The target is a bacterial 8-oxo-dGTP diphosphatase, or possibly one domain of it.

Target sequence: MKPTLNVVAGIIWRNEHYLAVERPEGANMAGWWEFPGGKIEESETAEQALVRELQEELGITPQKFSFWQEVSHIYDDFTVQLHFYHVREFSGEVQALEQQKMEWIDPNHTVSLPFLPADIPIVEALHL

Starting nanobody, numbered sequentially along its chain: QVKLEESGGGLVQAGGSLRLSCAASGRTFGNYDMGWFRQTPGKERELVAAISGDGSITHYADSVKGRFTISRDNAKSTVYLQMNSLKPEDTAVYYCAAVVYSLTEDYWGPGTQVTVSS

Backbone model:
Amino acid sequence: MKPTLNVVAGIIWRNEHYLAVERPEGANMAGWWEFPGGKIEESETAEQALVRELQEELGITPQKFSFWQEVSHIYDDFTVQLHFYHVREFSGEVQALEQQKMEWIDPNHTVSLPFLPADIPIVEALHL
Amino acid sequence: QVKLEESGGGLVQAGGSLRLSCAASGRTFGNYDMGWFRQTPGKERELVAAISGDGSITHYADSVKGRFTISRDNAKSTVYLQMNSLKPEDTAVYYCAAVVYSLTEDYWGPGTQVTVSS
Repeated sequence: MKPTLNVVAGIIWRNEHYLAVERPEGANMAGWWEFPGGKIEESETAEQALVRELQEELGITPQKFSFWQEVSHIYDDFTVQLHFYHVREFSGEVQALEQQKMEWIDPNHTVSLPFLPADIPIVEALHL
Repeated sequence: QVKLEESGGGLVQAGGSLRLSCAASGRTFGNYDMGWFRQTPGKERELVAAISGDGSITHYADSVKGRFTISRDNAKSTVYLQMNSLKPEDTAVYYCAAVVYSLTEDYWGPGTQVTVSS
């Protein structure tokens, strides 16, 4: 039986731009970009995981957020189920608490950042 | 852990073609999304093309769209970059990269040089 990895991701809006982050790497060179978020733990709802992950990674607390869509990606040994939320309001100041690079993306412009392939359909869907 | 090794680089005249290969060994190849990046001296590494684990999603940099094609053969644990209509601006070291969406570890090959003469 192939396990499912449930992941929550936040599309965090500020001034009509959304936030992208470079994947945090230990000793490895970073190169791939993604939406902030992380694994949903067995004892959590997706919304609880979103709040926890954004607090841990960015130091913000989502206050106005809503489910947008769910995307499934099938691999040989597992499936990744992505739960995307729009985050329209948050408290706190965005900080790189994992020392990650961050960019605020204008959806009216072509995105050149190297997003993970699984995130590309979302980036395209956000393009105005 | 996966180990990546690129091959197929070399010198080619403008307008020509090359096919890069990246062989993977180690963990199950079908669990990795793959990409080709390139870097010229003094510049940051840039994405050229990316492909999802099952091959259903592909993405290309604007500068190579219509000229380059990424593909994968999971049975051979290999990802390819077919480069057609090459331009001197395509001259760079090309790196194969692997990523697992759910993990924080990303993998890179040592790179292969592509030189396009005018």

Every structure and binding outcome here is computed rather than measured.

The first trial is E105D, which is predicted to associate far less readily than the incumbent, here the starting design. E105, in CDR3, only grazes the target's R23, yet shortening it leaves no reliable pose. So faint a contact does not explain the loss.

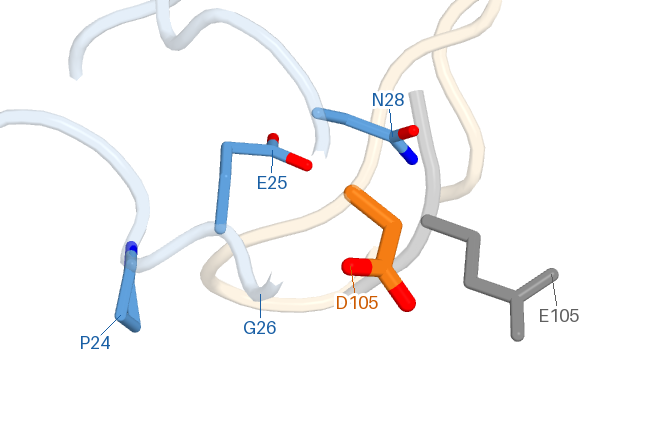
E105D laid onto the earlier pose near target P24, E25, G26 and N28, with the old side chain gray, the new one orange and target residues blue. These views use one predicted model apiece and draw its polar contacts as dashes; the description keeps to bonds found in a majority of the models.

Predicted affinity after S102V stands above that of the incumbent. The CDR3 serine hardly reaches the target's L5 and F78, whereas valine packs against its L5, K39 and V80. Covering this largely nonpolar strand surface probably helps, as may the loss of a like-charge approach between binder D106 and target E25. V102 is carried forward.

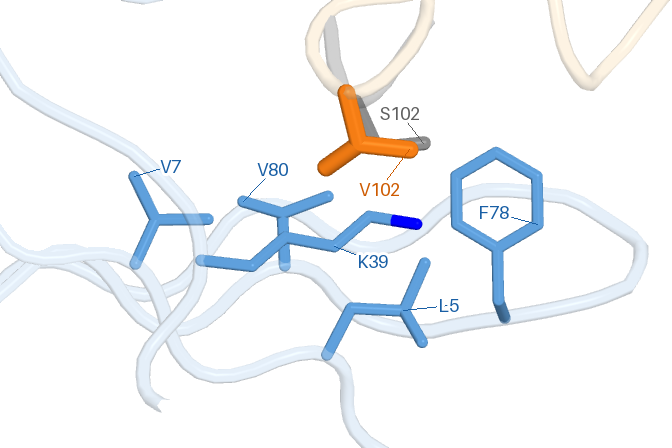
S102V beside target L5, V7, K39, F78 and V80.

T104N improves predicted binding. Both threonine and asparagine at this CDR3 position only brush the target's R23 and P24, so the contacts leave the gain unexplained. N104 joins V102 in the incumbent.

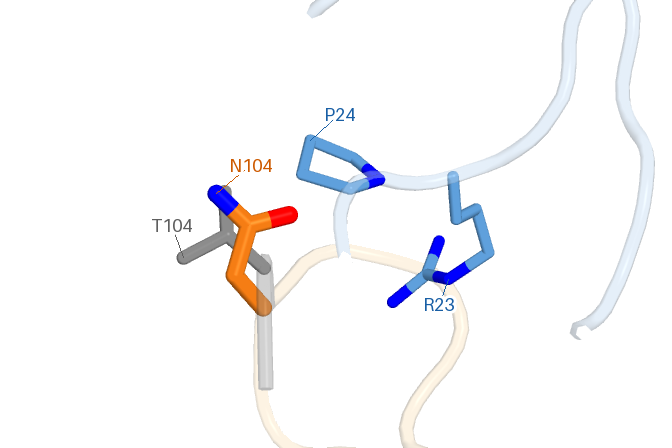
T104N beside target R23 and P24.

G53A is predicted to be about as tight as the incumbent. The added methyl group in CDR2 turns a marginal contact with target Y75 into packing, to no evident benefit, and glycine stays.

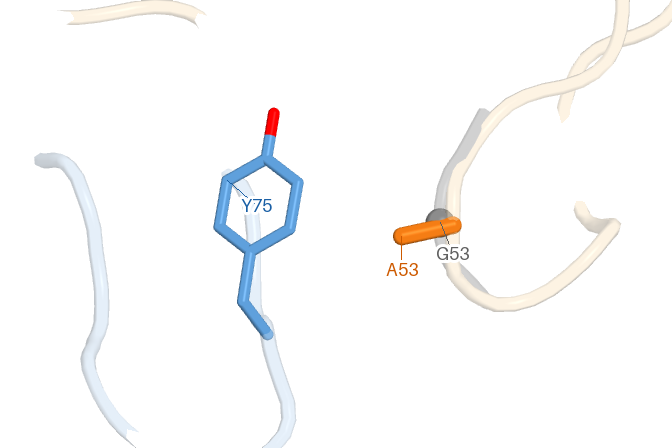
G53A beside target Y75.

In the G30K+D54N variant, the modelled interaction is weakened. G30, in CDR1, makes a backbone-to-backbone hydrogen bond with target D76, which lysine replaces with packing. Position 54, in CDR2, barely reaches target I74 either way. Binder D33 and V100 gain contacts with target H73 and Y75 respectively, but T28 loses its packing on target D76, and V102 on target L5. The lost backbone bond is a plausible cause, though the substitutions cannot be separated.

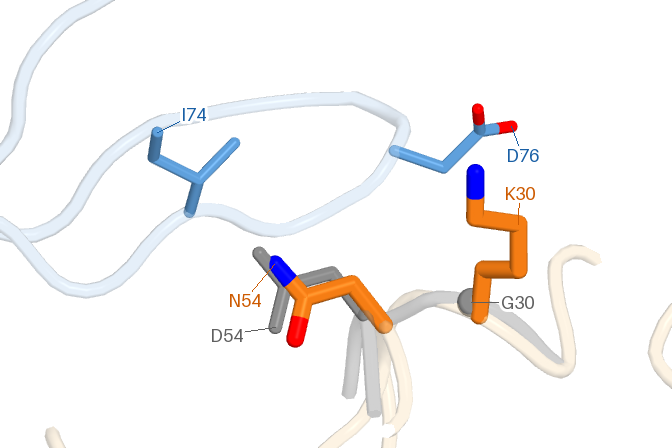
G30K+D54N beside target I74 and D76.

With D33N, predicted binding deteriorates sharply. D33, in CDR1, hydrogen-bonds to target Y75 and packs against both that residue and P117, while the asparagine variant has no dependable pose. The two side chains are almost the same size, which suggests that the carboxylate itself matters, perhaps as the stronger acceptor for the tyrosine hydroxyl.

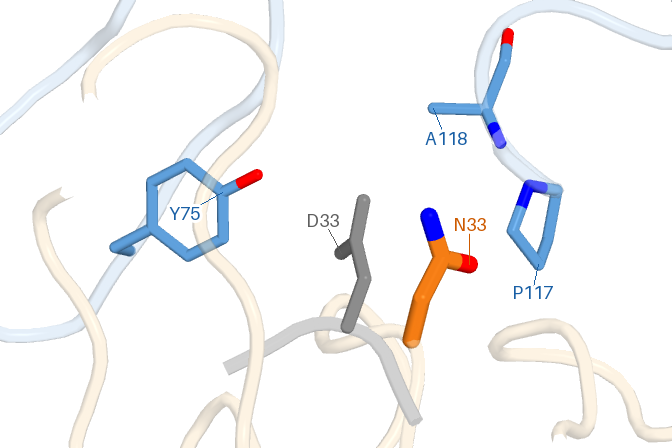
D33N beside target Y75, P117 and A118.

The D33G+S52G variant is expected to associate far less readily than the incumbent. It removes the side chain that bonds to target Y75, along with a CDR2 serine that skims target P117, and the model settles on no pose. This agrees with a need for aspartate at 33, although two new glycines could also loosen the loops.

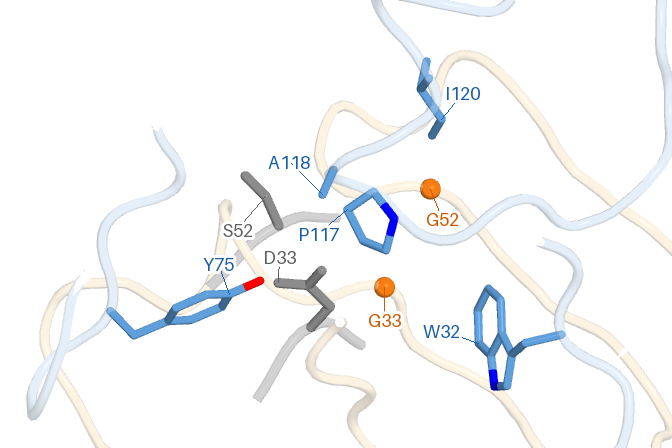
D33G+S52G beside target W32, Y75, P117, A118 and I120.

Computed affinity after G30L stands far below that of the incumbent. Leucine still makes a backbone hydrogen bond to target D76, but binder T28 and N31 lose their hydrogen bonds to target D77. New contacts from binder N31 to target Y75, and from D33 to target H73, do not compensate. Taken with the lysine variant, this suggests that a large side chain at 30 disturbs the fit of CDR1 against the target's acidic loop.

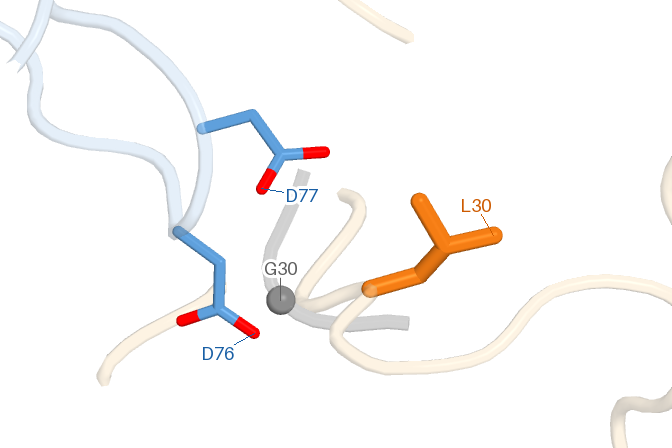
G30L beside target D76 and D77.

D33I+V102M severely impairs predicted binding. Isoleucine cannot hydrogen-bond to target Y75 as aspartate does, and methionine replaces the valine lying against target L5, K39 and V80. No credible pose emerges. Since D33N alone is so damaging, the change at 33 could suffice, and little can be concluded about methionine.

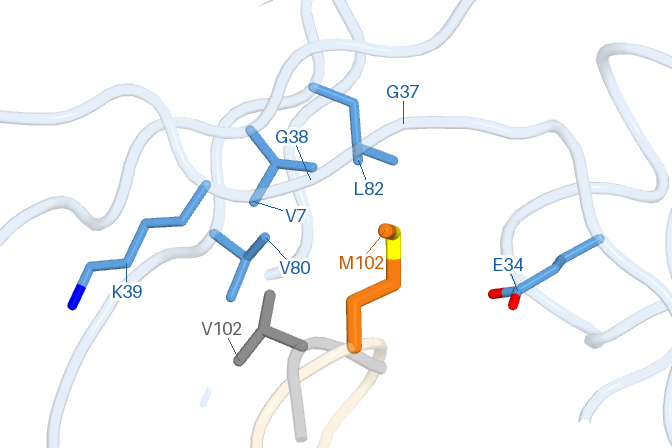
V102M, from D33I+V102M, beside target V7, K39, V80 and L82.

I51A+V99F is predicted to be much looser than the incumbent. Alanine gives up a faint CDR2 contact with target P117. In CDR3, V99 packs against target R23, W32 and L116; phenylalanine keeps W32 and L116 and reaches M29 and P117, but leaves R23. Binder N104 gains a hydrogen bond to R23, while those from binder T28, V100 and Y101 to target D77, R23 and D119, respectively, disappear. The ring may be too bulky to let CDR3 seat as before, though I51A may share the responsibility.

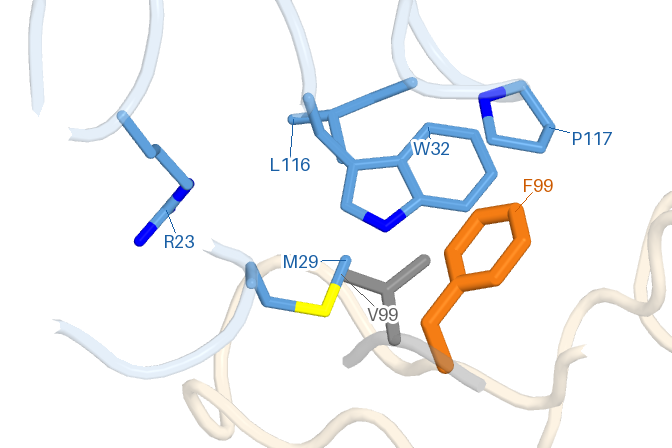
V99F, from I51A+V99F, beside target R23, M29, W32, L116 and P117.

In the G53E variant, the modelled interaction is greatly weakened. Glycine lies just within reach of target Y75, and glutamate yields no trustworthy pose. Since alanine is tolerated, the site seems to have room for a methyl group but not for a long, charged side chain.

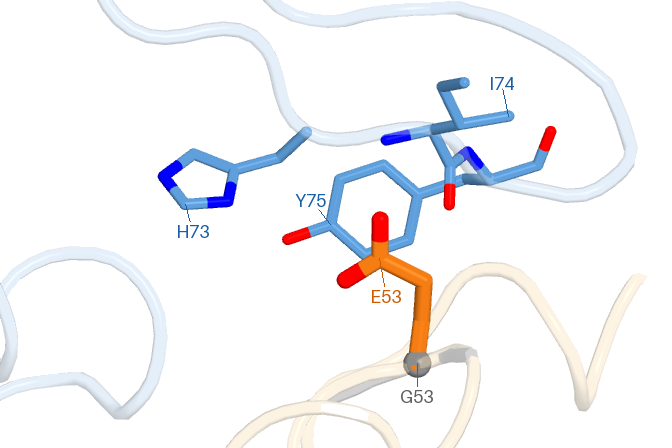
G53E laid onto the earlier pose near target H73, I74 and Y75.

With I57V, predicted binding deteriorates markedly. The CDR2 isoleucine packs on P121 in a target helix, and valine touches both P121 and I120. The contacts do not account for so large a loss from one missing carbon.

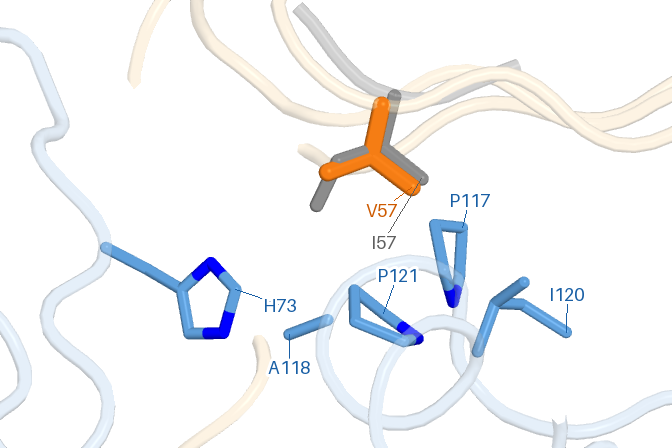
I57V beside target P117, A118, I120 and P121.

The G35T+I57Y variant is expected to associate much less readily than the incumbent. Threonine in CDR1 packs on target W32, which glycine scarcely touches, and tyrosine trades target P121 for P117 and I120. The pose shifts: binder A97 leaves target W32, V99 exchanges target R23 for M29, and T28 loses its hydrogen bond to target D77. Added bulk at either position could be displacing the binder.

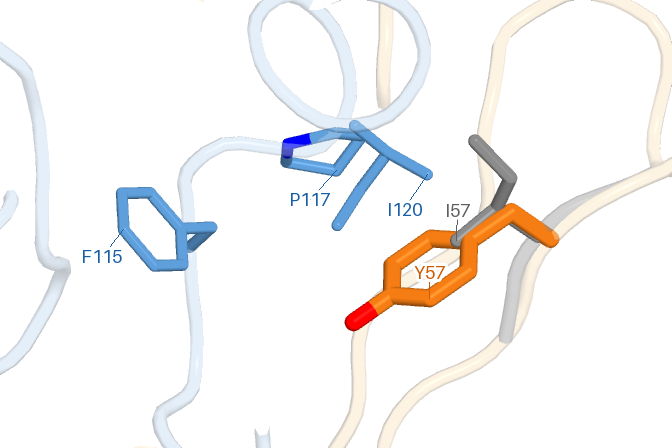
I57Y, from G35T+I57Y, beside target F115, P117 and I120, with the old binder laid onto the new pose.

Predicted affinity after V102E stands below that of the incumbent. Glutamate keeps the packing against target K39, without forming a salt bridge, and loses target L5 and V80. As with serine, a polar side chain appears to suit this patch less well than valine.

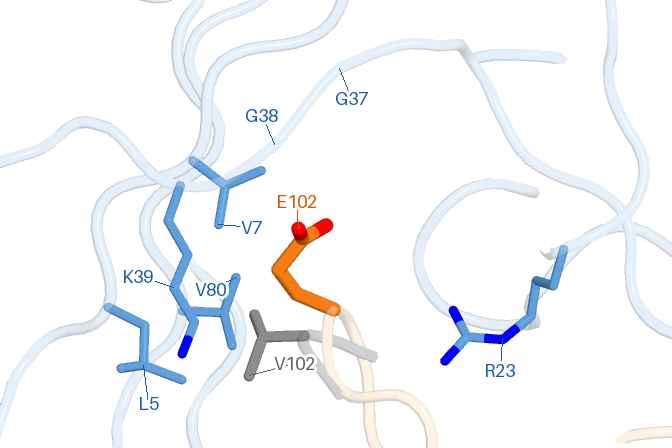
V102E beside target L5, V7, K39 and V80.

V100D+V102W improves predicted binding. In CDR3, position 100 loses its backbone hydrogen bond to target R23, and the aspartate only grazes target F78. Tryptophan keeps target L5 and exchanges K39 and V80 for P3 and F78. Binder Y101 gains packing on target Y75 while releasing R23 and L82, and V99 also leaves R23. In the framework, E44 gains a salt bridge with target K101, and F37 packs on target G31. A broad aromatic ring on a nonpolar patch is an attractive explanation, but neither substitution is tested alone. Both are kept.

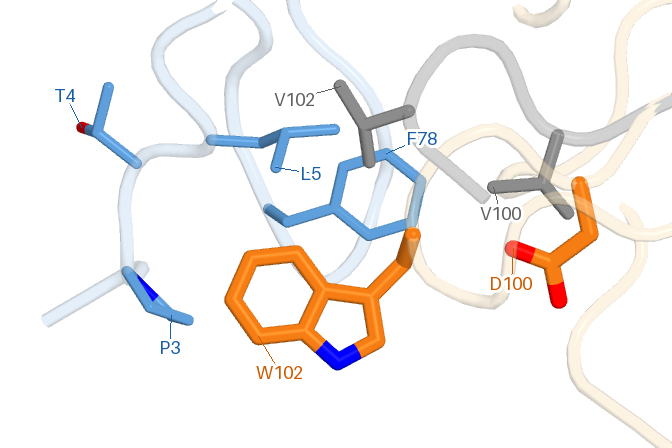
V100D+V102W beside target P3, T4, L5 and F78, with the old binder laid onto the new pose.

The best design overall is V100D+S102W+T104N relative to the start, with far better predicted binding and a confidently modelled interface.

Final sequence: QVKLEESGGGLVQAGGSLRLSCAASGRTFGNYDMGWFRQTPGKERELVAAISGDGSITHYADSVKGRFTISRDNAKSTVYLQMNSLKPEDTAVYYCAAVDYWLNEDYWGPGTQVTVSS

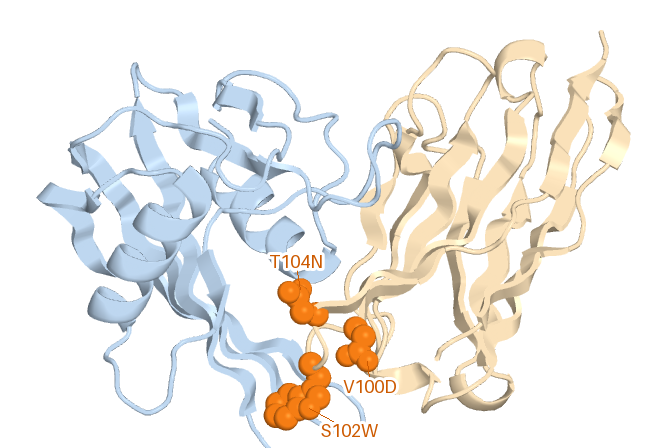
The whole final complex, with the target pale blue, the binder pale orange and the side chains that differ from the start as orange spheres.

Against this target, the predictions favor a CDR1 that fits closely along the loop from Y75 to F78, with binder G30 pairing with its backbone, N31 hydrogen-bonding to target D76 and D77, and D33 to target Y75. They favor a hydrophobic side chain at 102, valine or (alongside D100) tryptophan, on the patch around target L5, and asparagine at 104, which in the final model hydrogen-bonds to target R23.

The rest of the modelled interface is largely nonpolar. Binder F37, L47, A50, A97 and V99 surround target W32, I57 and H59 lie against the helix bearing target I120, and Y101 packs on target Y75, V80, L116 and A118. Binder D106, E44 and R45 add salt bridges to target R23, K101 and E25, respectively. Of these binder positions, only 57 and 99 are probed by substitution.

The predictions disfavor replacing D33, placing a large side chain at 30, putting glutamate at 53 or 102, and shortening I57 or E105. Added bulk at 35, 57 or 99 is also suspect, though seen only in paired substitutions. Throughout, an extra contact is no guarantee of better predicted binding, particularly when existing hydrogen bonds are lost along the way.